# Minibinder variants against an HTH marR-type domain-containing protein

Target, an HTH marR-type domain-containing protein: MLDETLTYALIKLMKAHRNQLAAALIPLGLHVGQELLLNQLWREDGLTQGELIARLGVEPPTVTKTLQRLERVGFVYRAPDPDRPRIGRVYLTDAGKALREPVEAIWRELDADLQRGFTQEERELLAKLLRVGQS

Starting binder: SNVMSEEQLGEFLRRFVPANLREFFNQDEEAADRIDAGESEAQARRDAEAAETQFFLDFLANFLAQ

Backbone model:
């Protein structure tokens, strides 16, 4: 029975978590995935679109569309590299920088809620299986 | 019921989790495109969730067939 597998239970858990994240992001004007792109810029501003694609590991057209939407709503802007003007770089606006704290708080709260269902030993085993902290 | 070994489960999780995050990202963009084309946001998001579920089922079936 497909619905009796651990794999099926895992995706139901991930879908529930994704839905909670989506609901929490709406008041900030964000959709799921957009905060992952912004996180790269919070860590290192001025990345190229190619660098964002490589770091996120998503389809190139997805990053292109996401950047266009984030620019349209005023969270990022693009500017030429000052030394190599053919290279376009993506920068956070003040509004995009201000999103870091509330987004990180949302992620911490949802992560705490998720972890509350596990013992410390269970969390350590799950982290080992997922190779958290490895690439 | 299907019982995976610890190694199979680890491999599944390490392949599925990144693929699922990419699918979430892709489906949000498709929903945004539909909203821009005039569909309701609620409808576009419900359809995105259904596609994410189908992606999971396809991924699981594909993985188990290996």
């Amino acid at each position: 029975m497909l619905d009796e597998t651990l794999t099926y239970a895992l995706i139901k858990l991930m879908k529930a978590h994704r839905n909670q994240l989506a609901a929490a992001l709406i008041p900030l004007g964000l959709h799921v995935g957009q905060e992952l792109l912004l996180n790269q810029l919070w860590r290192e501003d001025g990345l190229t679109q190619g660098e964002l694609i490589a770091r996120l590991g998503v389809e190139p057209p997805t990053v292109t569309k996401t950047l266009q939407r984030l620019e349209r709503v005023g969270f990022v802007y693009r500017a030429p590299d000052p030394d190599r003007p053919r290279i376009g770089r993506v920068y956070l606006t003040d509004a995009g920088k201000a999103l870091r704290e509330p987004v990180e708080a949302i992620w911490r709260e949802l992560d705490a809620d998720l972890q509350r269902g596990f013992t410390q030993e269970e969390r350590e085993l799950l982290a080992k299986l997922l190779r958290v902290g490895q690439s | 019921s299907n019982v995976m070994s610890e190694e199979q489960l680890g491999e599944f999780l390490r392949r599925f989790v990144p693929a699922n995050l990419r699918e979430f990202f892709n489906q949000d963009e498709e929903a945004a495109d539909r909203i821009d084309a005039g569909e309701s946001e609620a409808q576009a998001r419900r359809d995105a969730e259904a596609a994410e579920t189908q992606f999971f089922l396809d991924f699981l079936a594909n993985f188990l067939a290996q």

All structures here are models, and every effect on binding is computed rather than measured.

## Binder helix 1 and the target's loops

D28E is predicted to improve binding. The starting binder cannot be placed reliably on the target, whereas this variant docks with Glu28 forming a salt bridge to target Arg18 and resting against target Val32. The extra methylene probably brings the carboxylate within reach. The variant becomes the template, the design that receives further mutations until a better one replaces it.

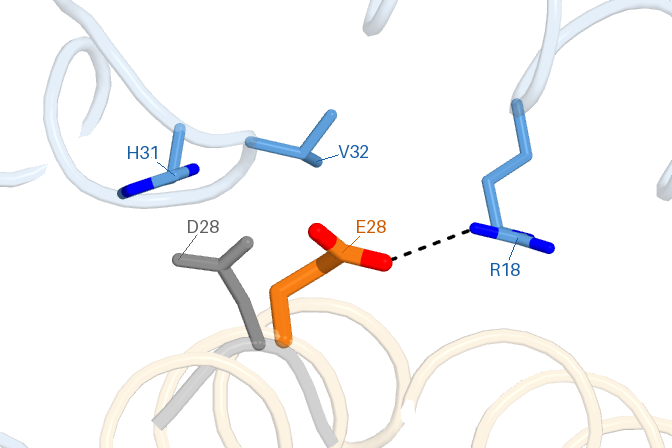
D28E with target Arg18, His31 and Val32, showing the old side chain in gray, the new one in orange and target residues in blue. In every panel, a dashed line is a polar contact in that particular model; a bond that most other predictions lack is treated as absent in the text.

A32G is disfavored by the calculation. Binder Ala32 only grazes target His31 and Arg69, yet with glycine the model loses a dependable binding mode. Removing the methyl group may both sacrifice that small contact and loosen helix 1.

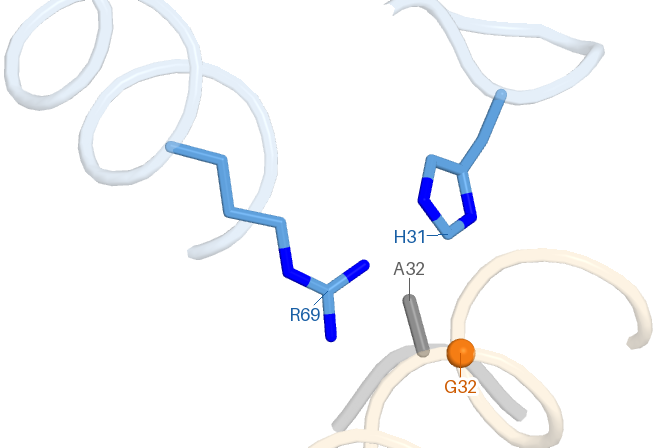
A32G with target His31 and Arg69.

R14Y is predicted to impair binding. Binder Arg14 hydrogen-bonds to the backbone of target Leu129 and lies against target Leu130 and Arg131, despite the latter's like charge. Tyrosine instead meets target Gly133 and Gln134, and distant packing is lost, including that of binder Phe56 on target Leu10. Relieving the repulsion apparently does not offset these losses.

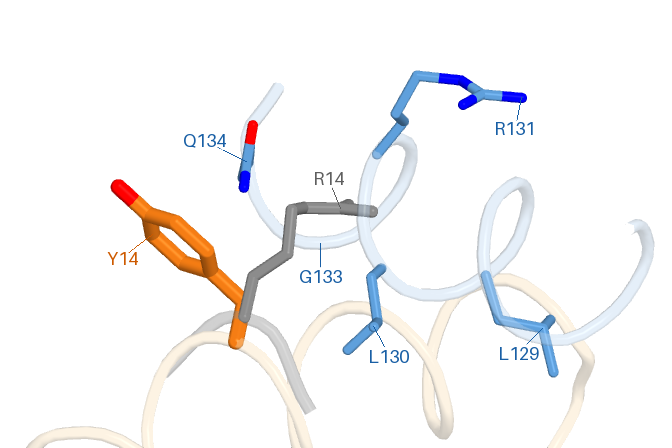
R14Y with target Leu129, Leu130, Arg131, Gly133 and Gln134.

The calculation disfavors F25I. Binder Phe25 nestles among target Gly33, Leu36, Leu56, Val58, Thr62 and Thr66, while the isoleucine variant has no well-defined placement. A shorter, branched side chain probably cannot fill the space the ring occupies, even though it is hydrophobic.

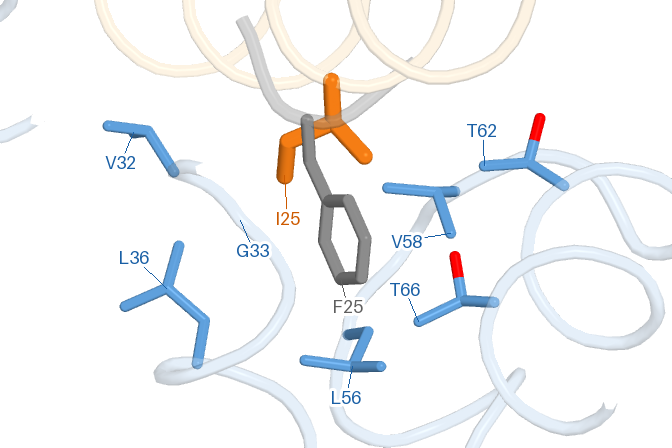
F25I among target Gly33, Leu36, Leu56, Val58, Thr62 and Thr66.

## Along helix 1, facing target Met14, His31 and Leu129

F16Q is predicted to impair binding. Binder Phe16 leans on target Met14, but glutamine finds no lasting partner. Binder Asn26 also loses its hydrogen bond to the backbone of target Glu59, and binder Glu49 its salt bridge to target Arg18. A polar amide seems a poor match for the nonpolar methionine.

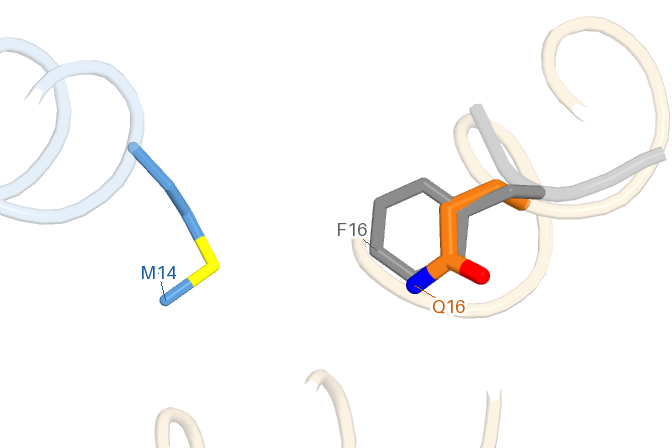
F16Q with target Met14.

N20Y is disfavored in the calculation. Tyrosine turns the faint contact of binder Asn20 with target Met14 into real packing, but binder Asn26 loses both its packing and its backbone hydrogen bond with target Glu59. The bulky ring may gain its local contact by shifting the binder.

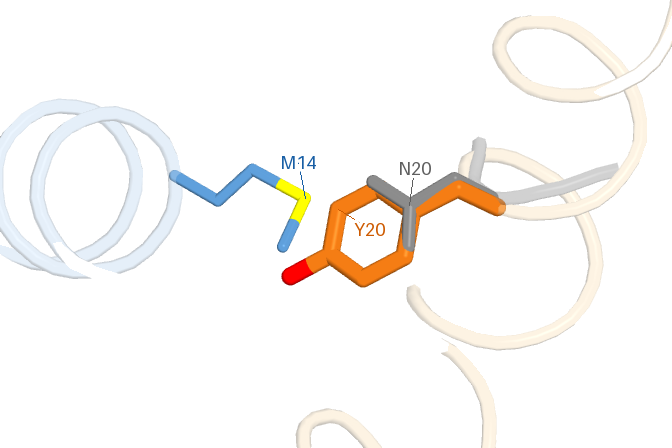
N20Y with target Met14.

A32L is predicted to improve binding greatly. Where alanine hardly reaches target His31 and Arg69, leucine packs against both. Nearby, binder Glu28 gains packing and a hydrogen bond with target His31, although binder Glu29 gives up its hydrogen bond to target Thr66. The progression from glycine through alanine to leucine suggests that this site rewards nonpolar bulk. Leu32 joins Glu28 in the template.

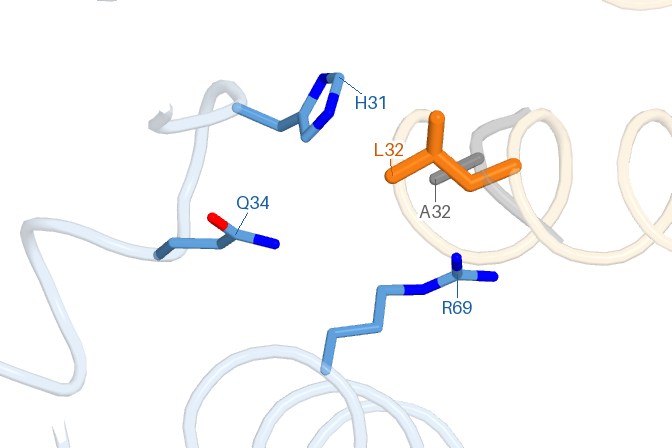
A32L with target His31, Gln34 and Arg69.

F16V leaves predicted binding about the same. Valine loses the ring's contact with target Met14, but binder Asn20 now packs there, and binder Leu13 and Leu57 meet target Leu10 and Ile11, respectively. Given the glutamine result, nonpolar character may matter more than a ring at position 16, though the two variants have different templates. Phe16 is retained.

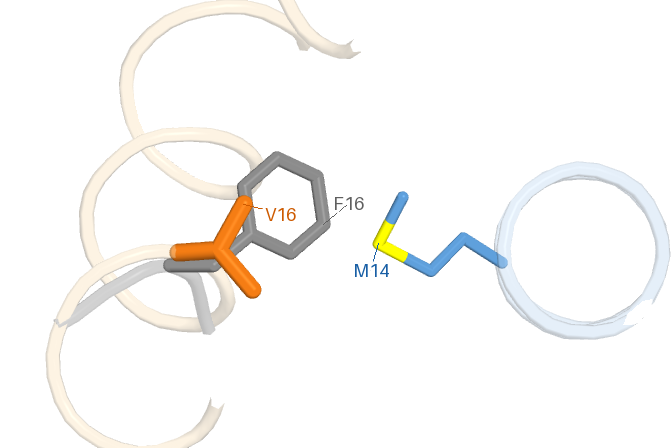
F16V with target Met14.

L9I/L32A is strongly disfavored by the calculation. Binder Leu9 merely brushes target Leu6, and isoleucine holds no consistent contact. Alanine at position 32 gives up leucine's packing and barely reaches target Arg69, while binder Glu28 loses its hold on target His31. Reversing A32L probably explains much of the decline, but the share of L9I is not isolated.

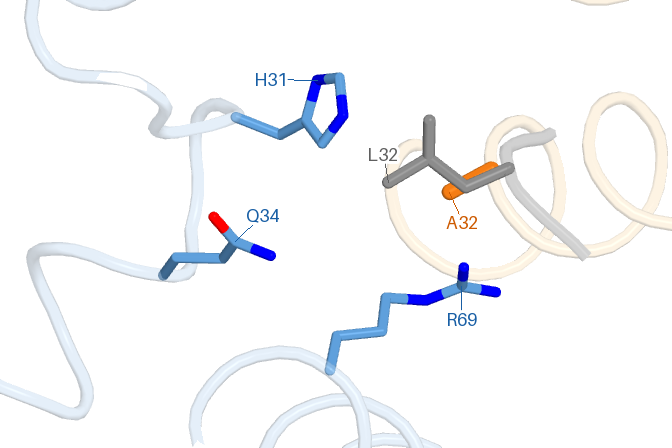
L32A with target His31, Gln34 and Arg69.

G10I/R14V has little net effect on predicted binding. Binder Gly10 scarcely contacts target Leu129, whereas isoleucine lies against target Leu125, Leu126 and Leu129. Binder Val14 packs with target Leu129 and Leu130 but lacks arginine's hydrogen bond to the backbone, and binder Glu6 comes near the like-charged target Glu122. The gains and losses may cancel, and neither mutation is carried forward.

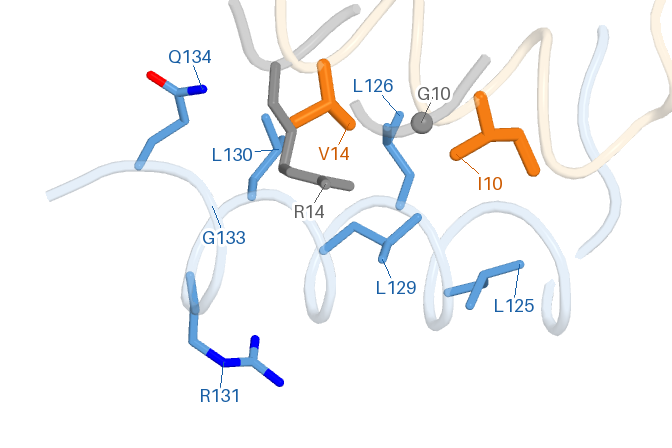
G10I/R14V with target Leu125, Leu126, Leu129, Leu130 and Arg131.

## Both binder helices around target Arg18

E52D is predicted to impair binding severely. Glu52, on binder helix 2, both packs along target Arg18 and pairs with its charge, but the shorter aspartate keeps only the salt bridge. Binder Glu28 also loses its own bridge to that arginine. Glutamate's length may hold target Arg18 where both helices can engage it.

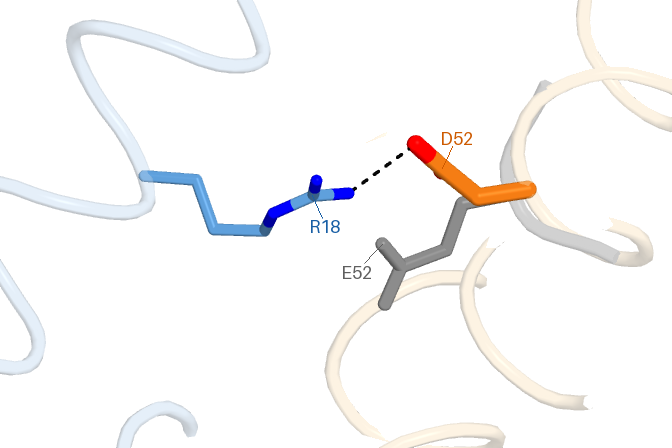
E52D with target Arg18.

The calculation favors F24Q/E30K. Binder Phe24 contacts target Met14 and Arg18; glutamine keeps the arginine contact, while binder Asn20 settles against the methionine. Binder Glu30 has no stable partner, whereas lysine forms a salt bridge with target Glu59. The new charge pair and a polar neighbor for the arginine could each help, and their effects cannot be separated. Both mutations enter the template.

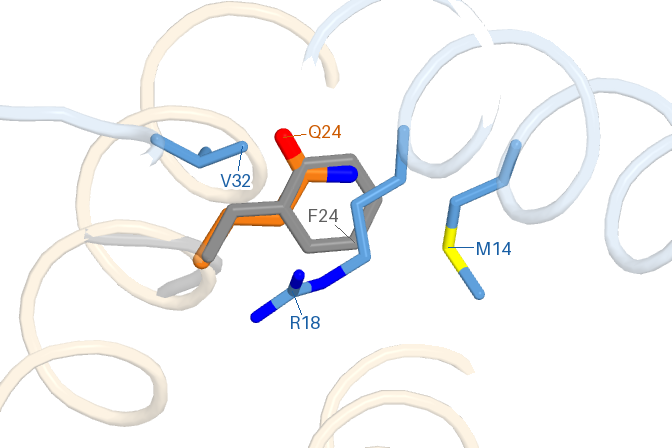
F24Q with target Met14, Arg18 and Val32.

D36I/E52Y is heavily disfavored by the calculation. In the template, binder Asp36 and Glu52 form salt bridges with target Arg69 and Arg18, respectively. With both acids replaced by uncharged residues, no trustworthy docking emerges. Lost charge complementarity is a likely cause, although neither mutation is tested alone.

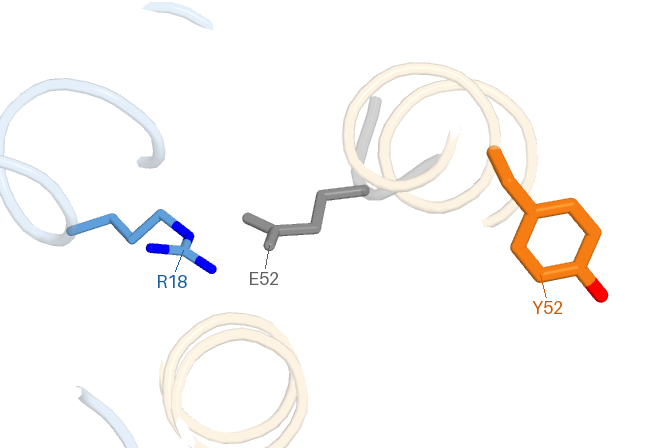
E52Y with target Arg18, with the variant laid onto the template's pose.

## The target helix bearing Thr62, Lys65, Thr66 and Arg69

F25G is predicted to impair binding sharply. In the current template, Phe25 packs among target Gly33, Gln34, Leu37, Val58, Thr62 and Thr66. Glycine only skims target Val32, Gly33 and Thr62, and the salt bridge from binder Lys30 to target Glu59 disappears. Deleting the ring probably leaves a cavity and makes the helix more flexible.

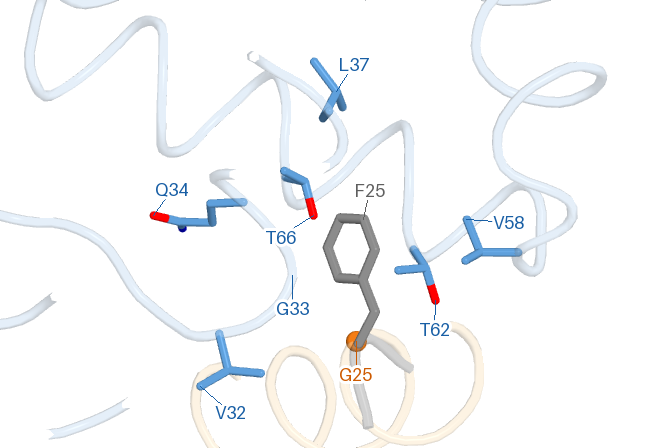
F25G among target Val32, Gly33, Gln34, Leu37, Val58, Thr62 and Thr66.

D33E is essentially neutral in the calculation. Binder Asp33 already forms a salt bridge with target Lys65. Glutamate keeps it, packs against that lysine and adds a bridge to target Arg69. The contacts do not explain why these additions bring no gain, and the template keeps Asp33.

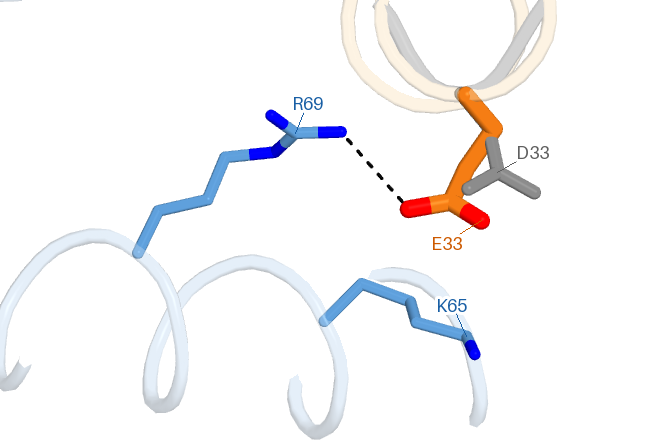
D33E with target Lys65 and Arg69.

F25Y/L32A is predicted to impair binding greatly. Tyrosine preserves most of the packing of binder Phe25 and hydrogen-bonds to target Thr66, but no longer contacts target Leu37. Alanine again barely reaches target His31 and Arg69, and binder Leu21 parts from target Trp107. Losing Leu32 could account for much of the drop, so the effect of tyrosine alone remains open.

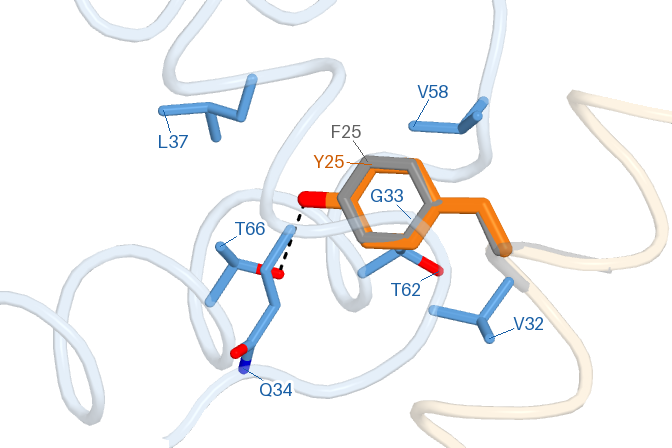
F25Y among target Gly33, Gln34, Leu37, Val58, Thr62 and Thr66.

## The interface as a whole

The best design of the series carries F24Q/D28E/E30K/A32L. Its interface is modeled with confidence, and its predicted binding is far better than that of the starting binder.

Final binder: SNVMSEEQLGEFLRRFVPANLREQFNQEEKALDRIDAGESEAQARRDAEAAETQFFLDFLANFLAQ

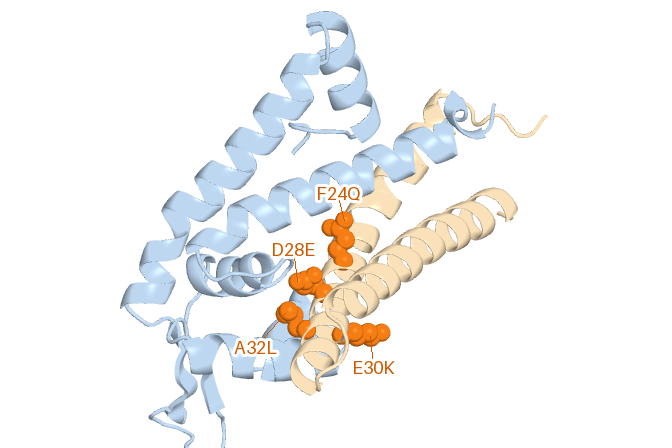
The final complex, with the target in pale blue, the binder in pale orange and side chains that differ from the start as orange spheres.

The predictions favor a binder anchored by substantial nonpolar side chains on helix 1: phenylalanine at position 25, seated among target Gly33, Val58, Thr62 and Thr66, and leucine at position 32, against target His31 and Arg69. Binder position 16 accepts phenylalanine or valine. On helix 2, Phe56 covers target Thr7, Leu10, Ile11 and Met14, though no variant tests it.

Around these anchors, the calculation favors complementary charges with enough reach, especially glutamate over aspartate at binder positions 28 and 52, facing target Arg18. Either acid serves at position 33. Binder Asp36 pairs with target Arg69, although its individual value is untested, and binder Gln24 and Lys30 are favored as a pair.

The substitutions that the predictions argue against are isoleucine or glycine at binder position 25, alanine or glycine at 32, glutamine at 16, tyrosine at 14 or 20, and joint removal of the acids at 36 and 52. A new local contact is not enough to improve predicted binding, particularly when it costs interactions elsewhere.